# Minibinder replacements against BamE

The target was the outer membrane protein assembly factor BamE from Sphingomonadales.

Target sequence: MGLLVVFLASTITYGFKTGHLPVRPFDSDRWKRVERVDDHARIRMIEHLLWSGKLDGLSRGELVALLGPPSDTAYFREHDYVYRLGDERSLFSIDSEWLVLDVDASGRVSRYEVVRD

Starting minibinder: SMILYVILYHTLIFIAIDIIAIAILKEKIENRSGGEKLREYKRKLEMYERELAINLYAEERLIEAIIREEEAAQ

Predicted complex (target, then binder):
């Protein structure tokens, strides 16, 4: 019991130290205000965004209205839309996490996932 | 106090994480990842080096505080 409490406290402390906590409800305006590589607003919101279903079936225009222009990157060019989330949520944060989205033949979001580079 | 030992415990864990992350990042930089990736690895290396310096300073201060506390209790 004591070891579990210490482990949980260490994990939570590390989450705040790295800027990955607190988790936040998705907010389109705050998501779109991210400009700096060290702004972790998106990675704090991403879990709520995924569970909300807000991305399901969006048209291209609706997606850009919700999330803004995609990130300017060479990574994940096989996907239709790419958004940088922030530094990876990992014990050793070396790489980044990204939201990638694909549209179907009708131009609507059909698949999305979080990937690491 | 017990709280000083708890804080020291967490500081030591963070130092270990910083050291390992620095070693990984130095290896990746040396292997000359692409331009966007190289810039990102260098940014993260600078961050971890600052964090390590802060954590090592905190460790020293915590150890000194614990020693003073134990000497006062005797």
């Amino acid at each position: 019991m004591g070891l579990l409490v210490v482990f949980l406290a260490s994990t939570i402390t590390y989450g705040f130290k790295t800027g990955h906590l607190p988790v936040r409800p998705f907010d389109s305006d705050r998501w779109k205000r991210v400009e700096r590589v060290d702004d972790h607003a998106r990675i704090r919101m991403i879990e709520h965004l995924l569970w909300s279903g807000k991305l399901d079936g969006l048209s291209r225009g609706e997606l850009v209205a919700l999330l803004g222009p995609p990130s300017d990157t060479a990574y994940f060019r096989e996907h239709d839309y790419v958004y940088r989330l922030g530094d990876e949520r990992s014990l050793f944060s070396i790489d980044s996490e990204w939201l990638v989205l694909d549209v179907d033949a009708s131009g609507r979001v059909s698949r999305y996932e979080v990937v690491r580079d | 106090s017990m709280i000083l030992y708890v804080i020291l415990y967490h500081t030591l864990i963070f130092i270990a994480i910083d050291i390992i992350a620095i070693a990984i990042l130095k290896e990746k930089i040396e292997n000359r990842s692409g331009g966007e990736k190289l810039r990102e690895y260098k940014r993260k290396l600078e961050m971890y080096e600052r964090e390590l310096a802060i954590n090592l300073y905190a460790e020293e201060r915590l150890i000194e505080a614990i020693i003073r506390e134990e000497e006062a209790a005797q």

Every structure and binding outcome here was computed, and nothing was measured.

## Step 1: I17Y

Ile17, in the binder's first helix, lay against the target's Tyr14, Leu91 and Phe92. With I17Y, predicted affinity slipped, and the starting design stayed. The tyrosine kept those neighbours and added hydrogen bonds to Tyr14 and the Leu91 and Ser93 backbone. Burying a bulkier, more polar group may have cost more than those bonds repaid.

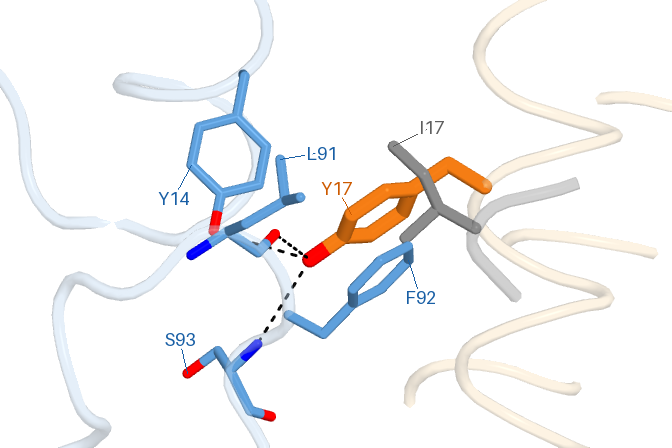
I17Y near the target's Tyr14, Leu91, Phe92 and Ser93, with the old side chain gray, the new one orange and target residues blue. Each close-up shows one of several predicted models, with close polar atoms joined by dashes; the text follows the consensus of the predictions, so the two can differ.

## Step 2: K44N

Lys44, in the binder's second helix, formed a salt bridge with the target's Asp87 and hydrogen-bonded to the backbone of Ile94 and Asp95. The K44N form performed worse in the prediction and was dropped. Asparagine bonded to the target's Ser93 and Ile94 backbone, but probably lacked the reach and charge needed for Asp87.

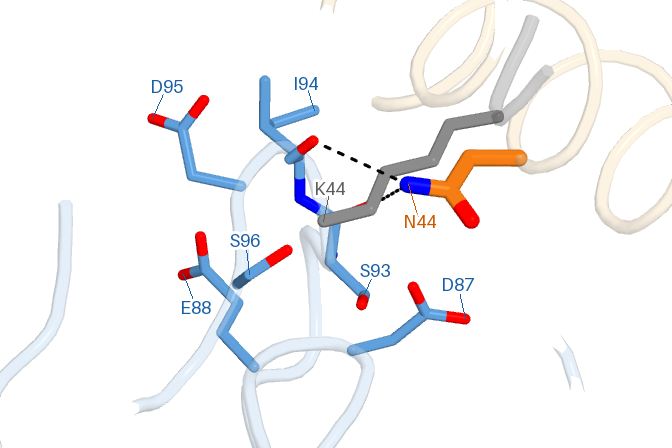
K44N with the target's Asp87 and Ser93 through Ser96.

## Step 3: R43M

The binder's Arg43 touched the target's Val37 and paired with Asp87, close to the like charge of Arg84. R43M made a poorer predicted binder and was set aside. Methionine found no stable partner, and the bridge from binder Glu40 to target Arg84 also disappeared, suggesting that these charges worked as a network.

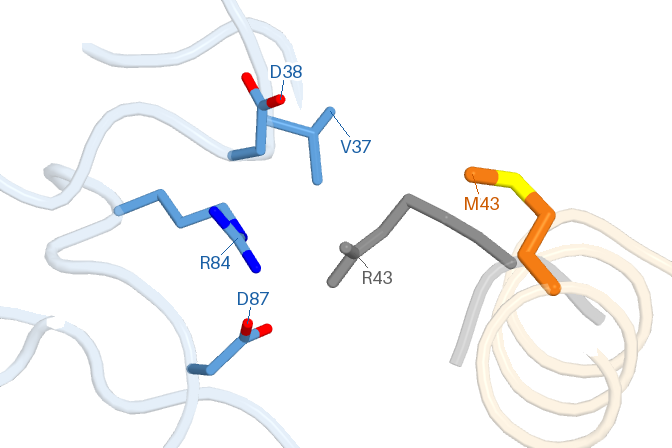
R43M with the target's Val37, Asp38, Arg84 and Asp87.

## Step 4: I24M

Ile24, in the binder's first helix, rested against Phe92 and Ile94 in a target loop. When I24M was made, computed binding stayed about level, so isoleucine remained. Methionine met the same residues, apparently supplying an equivalent nonpolar surface.

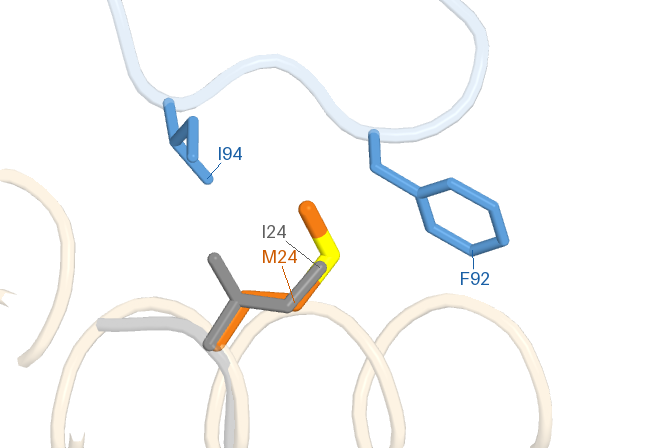
I24M beside the target's Phe92 and Ile94.

## Step 5: H10P

The binder's His10 touched and hydrogen-bonded to Ser10 in the target's N-terminal helix. The prediction for H10P was essentially unchanged, and it was not adopted. Proline only grazed Ser10 and tends to strain helices, so the histidine's bond probably contributed little.

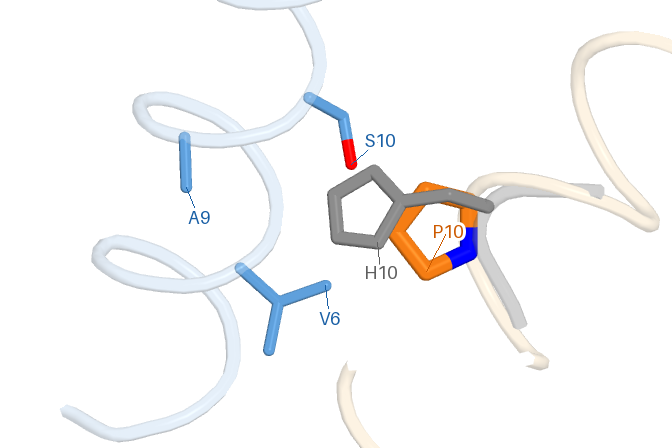
H10P facing the target's Val6, Ala9 and Ser10.

## Step 6: F14I

One turn along, the binder's Phe14 contacted the target's Thr13, Tyr14 and Lys17. With F14I, modelled affinity was roughly preserved, and phenylalanine stayed. Isoleucine lost Thr13 but held the others, suggesting that a ring was dispensable here.

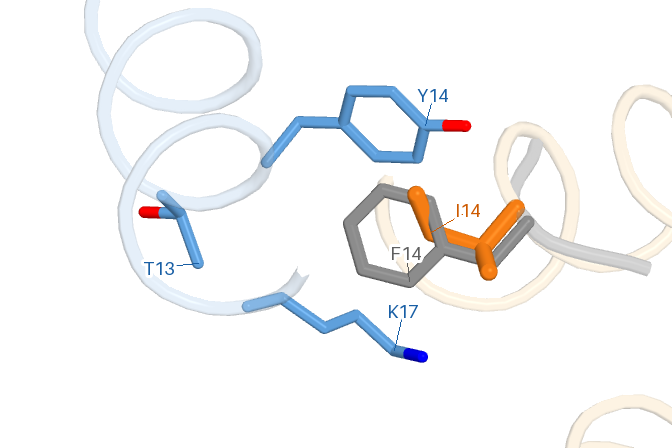
F14I beside the target's Thr13, Tyr14 and Lys17.

## Step 7: E51Y

Glu51, in the binder's second helix, made a salt bridge with the target's Lys17. The E51Y form was predicted to perform worse than the starting design and was discarded. Tyrosine merely brushed the target's Lys17 and Thr18, seemingly giving up the bridge without gaining useful packing.

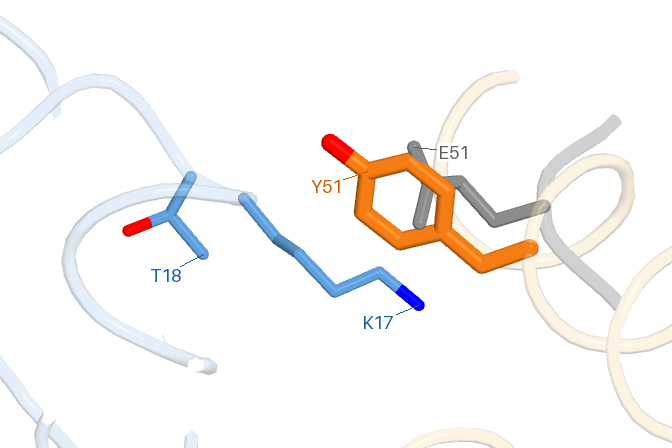
E51Y near the target's Lys17 and Thr18.

## Step 8: Y48W

The binder's Tyr48 hydrogen-bonded to the backbone of the target's Ser93. Y48W gave a poorer computed binder and was not kept. Tryptophan retained that bond and leaned against the target's Phe92 and Ser93, but several contacts from the binder's first helix vanished. The wider ring may have nudged that helix away.

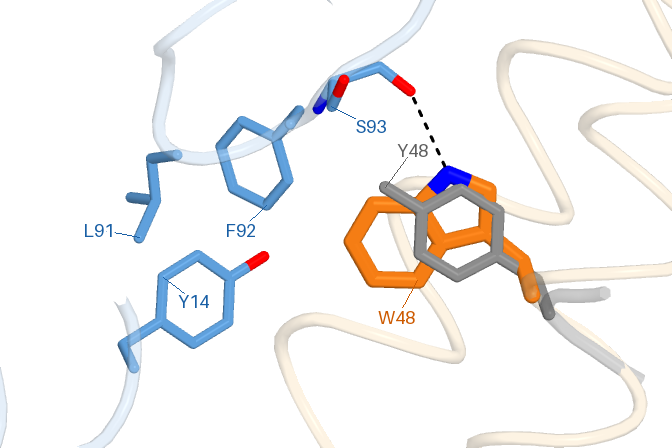
Y48W with the target's Tyr14, Leu91, Phe92 and Ser93.

## Step 9: E51M

This step returned to the binder's Glu51, the partner of the target's Lys17. When E51M was made, predicted binding went up, and this became the best design so far. Methionine settled against the target's Tyr14 and Lys17. Elsewhere, binder Asp18 gained a hydrogen bond to Tyr14, while binder His10 left the target's Ser10. A flexible nonpolar chain probably fitted where the rigid tyrosine had not, more than repaying the lost bridge.

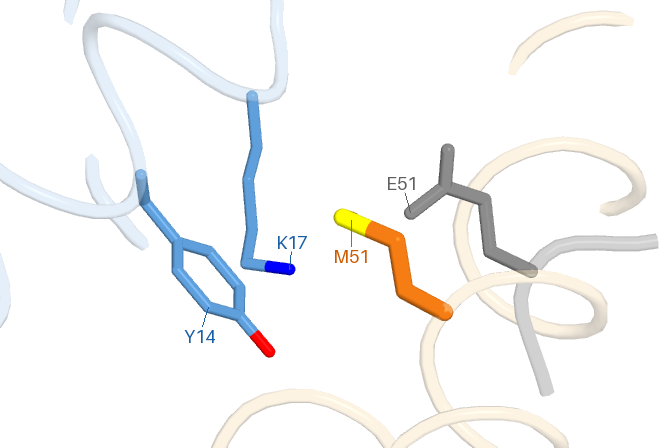
E51M beside the target's Tyr14 and Lys17.

## Step 10: Y9R

Tyr9, in the binder's first helix, by now only skimmed the target's Val6. The prediction for Y9R improved on the best design so far, and the replacement was carried forward. Arginine made no lasting contact with the target, so the contacts did not explain the gain.

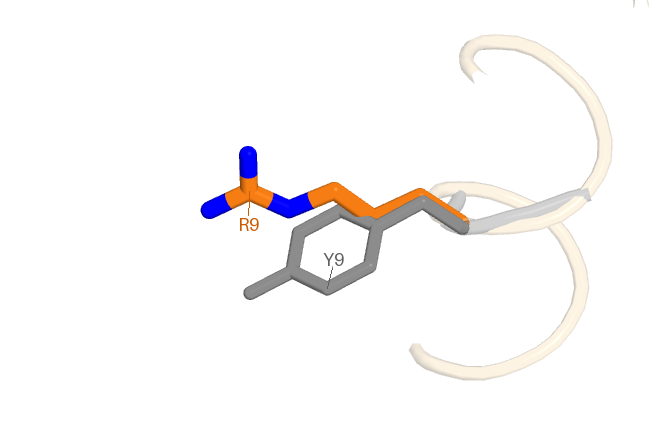
Y9R, with the old binder laid onto the new pose and no target residue close enough to draw.

## Step 11: N55Y

Asn55, in the binder's second helix, hydrogen-bonded to the target's Ser10 and Tyr14. With N55Y, predicted affinity fell sharply, and asparagine stayed. Tyrosine touched the target's Phe7, Ser10 and Tyr14 and bonded to Thr11, but both original bonds were gone, as was the one from binder Tyr48 to the target's Leu91 backbone. The site appeared to suit a small polar group.

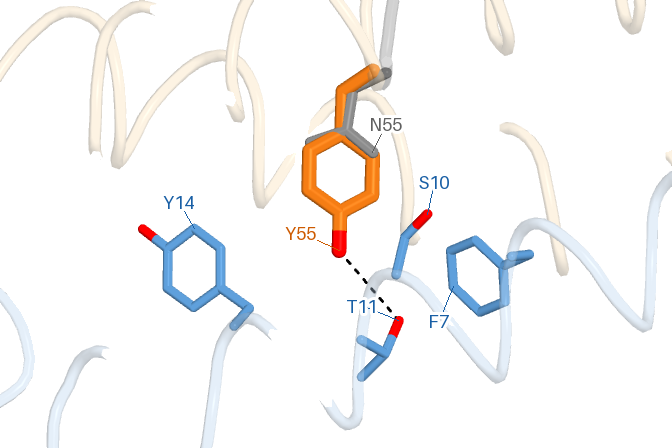
N55Y with the target's Phe7, Ser10, Thr11 and Tyr14.

## Step 12: M47W

Met47, in the binder's second helix, had only a glancing contact with the target's Lys17. The M47W form outperformed the best design so far in the prediction and took its place. Tryptophan lay against the target's Thr13, Tyr14 and Lys17, probably covering helix surface that methionine had left unused.

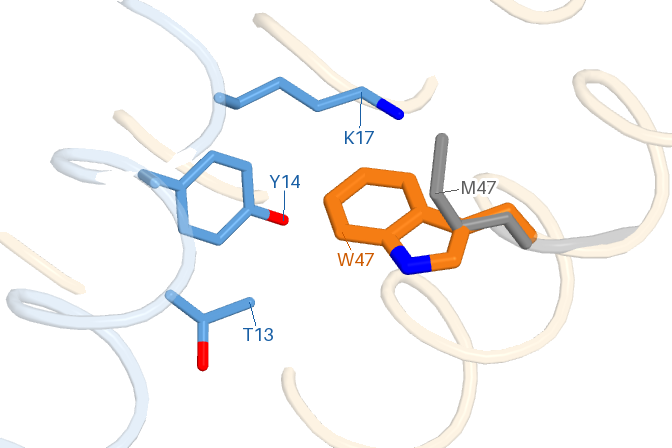
M47W beside the target's Thr13, Tyr14 and Lys17.

## Step 13: L25D

Leu25, in the binder's first helix, sat against the target's Ile94. L25D made a far poorer predicted binder and was rejected. The complex could not be modelled reliably, leaving the new contacts unknown. A carboxylate was probably costly in the nonpolar cluster around Ile94.

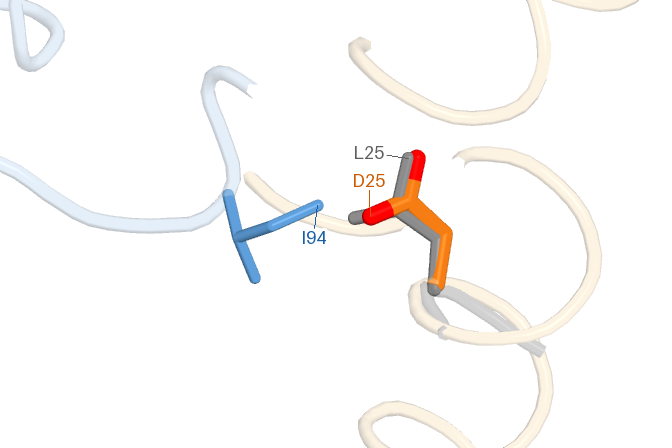
L25D near the target's Ile94, with the variant laid onto the earlier design's pose.

## Step 14: K37E

Lys37, in the binder's second helix, lay along the target's Tyr75 and formed salt bridges with Asp95 and Asp117. When K37E was made, computed binding dropped steeply, so lysine remained. Glutamate still touched Tyr75 and hydrogen-bonded to it, but lost the bridges and was presumably repelled by the aspartates.

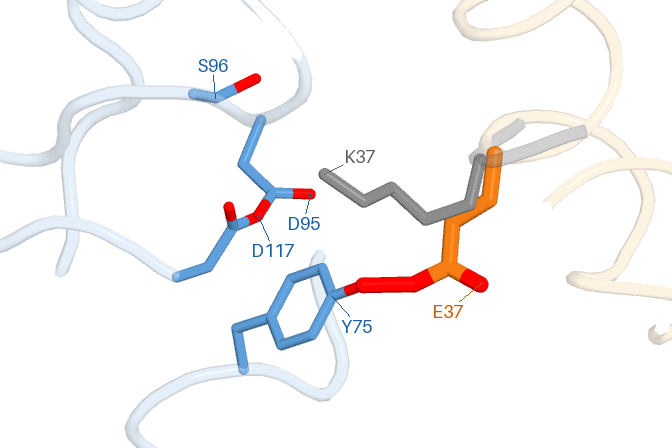
K37E with the target's Tyr75, Asp95, Ser96 and Asp117.

## Step 15: K37G

The same binder lysine, with its contacts to the target's Tyr75, Asp95 and Asp117, was next replaced by glycine. The prediction for K37G was weaker than for the best design so far, and it was dropped. Glycine scarcely reached Tyr75, and binder Glu40 lost its links to the target's Arg84 and Ser96. The milder penalty than with glutamate was consistent with losing attraction without adding repulsion.

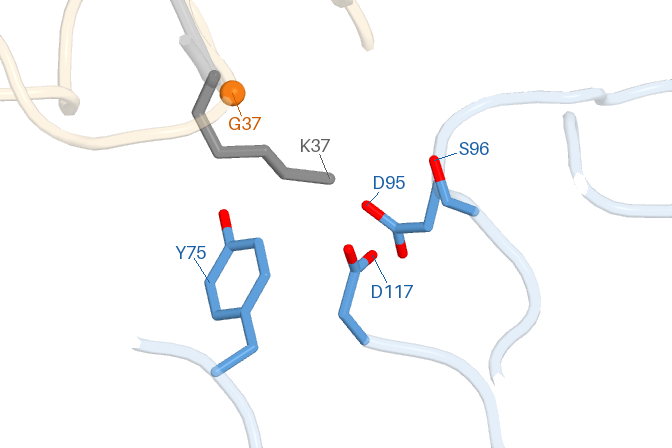
K37G with the target's Tyr75, Asp95, Ser96 and Asp117.

## Step 16: N55L

In the best design so far, the binder's Asn55 hydrogen-bonded to the target's Tyr14. With N55L, modelled affinity fell a long way, and the replacement was discarded. Leucine made only faint contact with the target's Ser10 and Tyr14. Although near asparagine in size, it lacked the bond to Tyr14, as tyrosine had, which pointed to that bond as important.

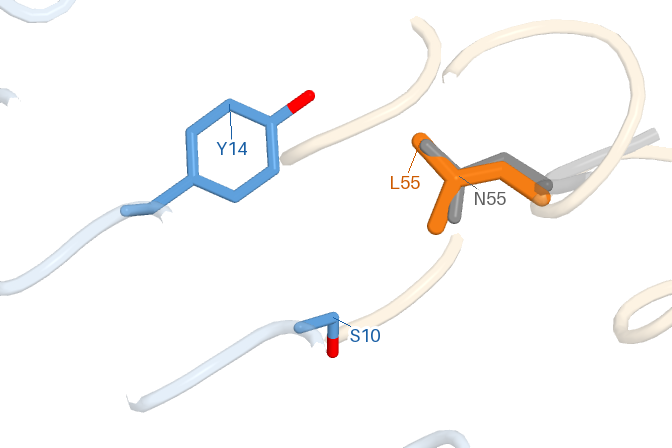
N55L near the target's Ser10 and Tyr14.

## Step 17: F14W

The binder's Phe14 now rested against the target's Ser10, Thr11 and Tyr14. The F14W form was predicted to perform on a par with the best design so far and was not adopted. Tryptophan kept those contacts and also reached the target's Phe7. Together with the isoleucine result, this suggested a site tolerant of different hydrophobic sizes.

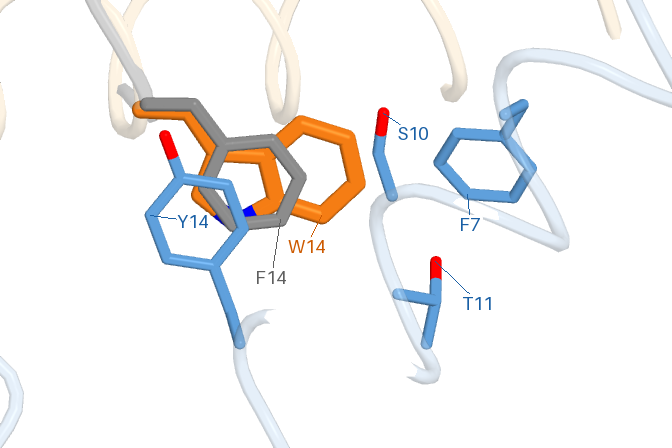
F14W with the target's Phe7, Ser10, Thr11 and Tyr14.

## Step 18: Y48H

The binder's Tyr48 by this point hydrogen-bonded to the backbone of both Leu91 and Ser93 in the target. Y48H gave a much poorer predicted binder and was rejected. Histidine held only the Ser93 bond. Since tryptophan had also fared worse, tyrosine's particular shape and hydroxyl probably suited this loop.

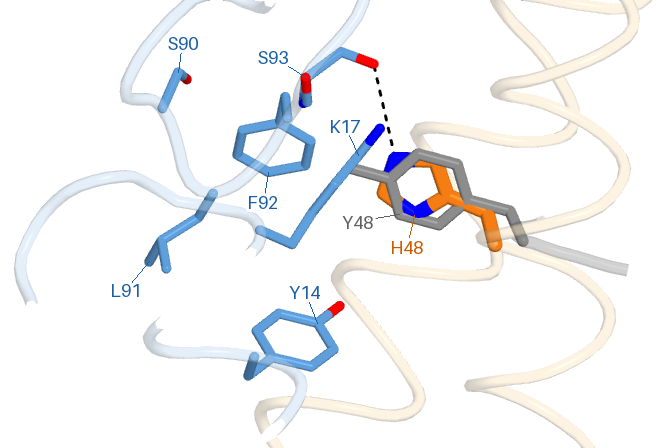
Y48H with the target's Tyr14, Lys17 and Ser90 through Ser93.

## The final design

The best design overall combined Y9R+M47W+E51M. It was predicted to bind far better than the start, with a confidently modelled interface.

Final sequence: SMILYVILRHTLIFIAIDIIAIAILKEKIENRSGGEKLREYKRKLEWYERMLAINLYAEERLIEAIIREEEAAQ

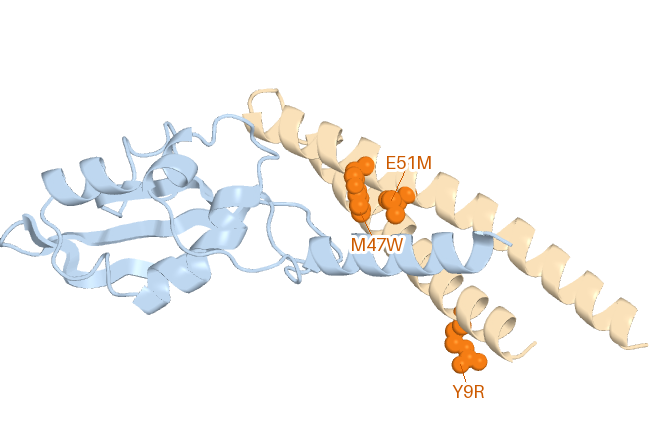
The final complex, with the target pale blue, the binder pale orange and side chains that differ from the start as orange spheres.

## What this target wanted from a binder

At the target's acidic patch, the predictions favored long, positive binder side chains: Lys37 facing Asp95 and Asp117, and Arg43 and Lys44 facing Asp87. Every neutral replacement there weakened predicted binding, and reversing the charge at 37 was worse still.

The target loop bearing Leu91, Phe92 and Ile94 favored aliphatic residues at binder positions 17, 24 and 25, along with Tyr48 to hydrogen-bond to its backbone. Methionine was tolerated at 24, whereas tyrosine at 17, aspartate at 25, and tryptophan or histidine at 48 were choices to avoid.

Along the target's N-terminal helix, the predictions favored the binder's broad Trp47 and flexible Met51 against Thr13, Tyr14 and Lys17, with a small, polar Asn55 bonding to Tyr14. They disfavored tyrosine at 51 and either tyrosine or leucine at 55, so extra hydrophobic bulk helped only where it seemed to fit. Binder positions 10 and 14 tolerated the replacements tried, and arginine was preferred at 9 for reasons the contacts did not reveal.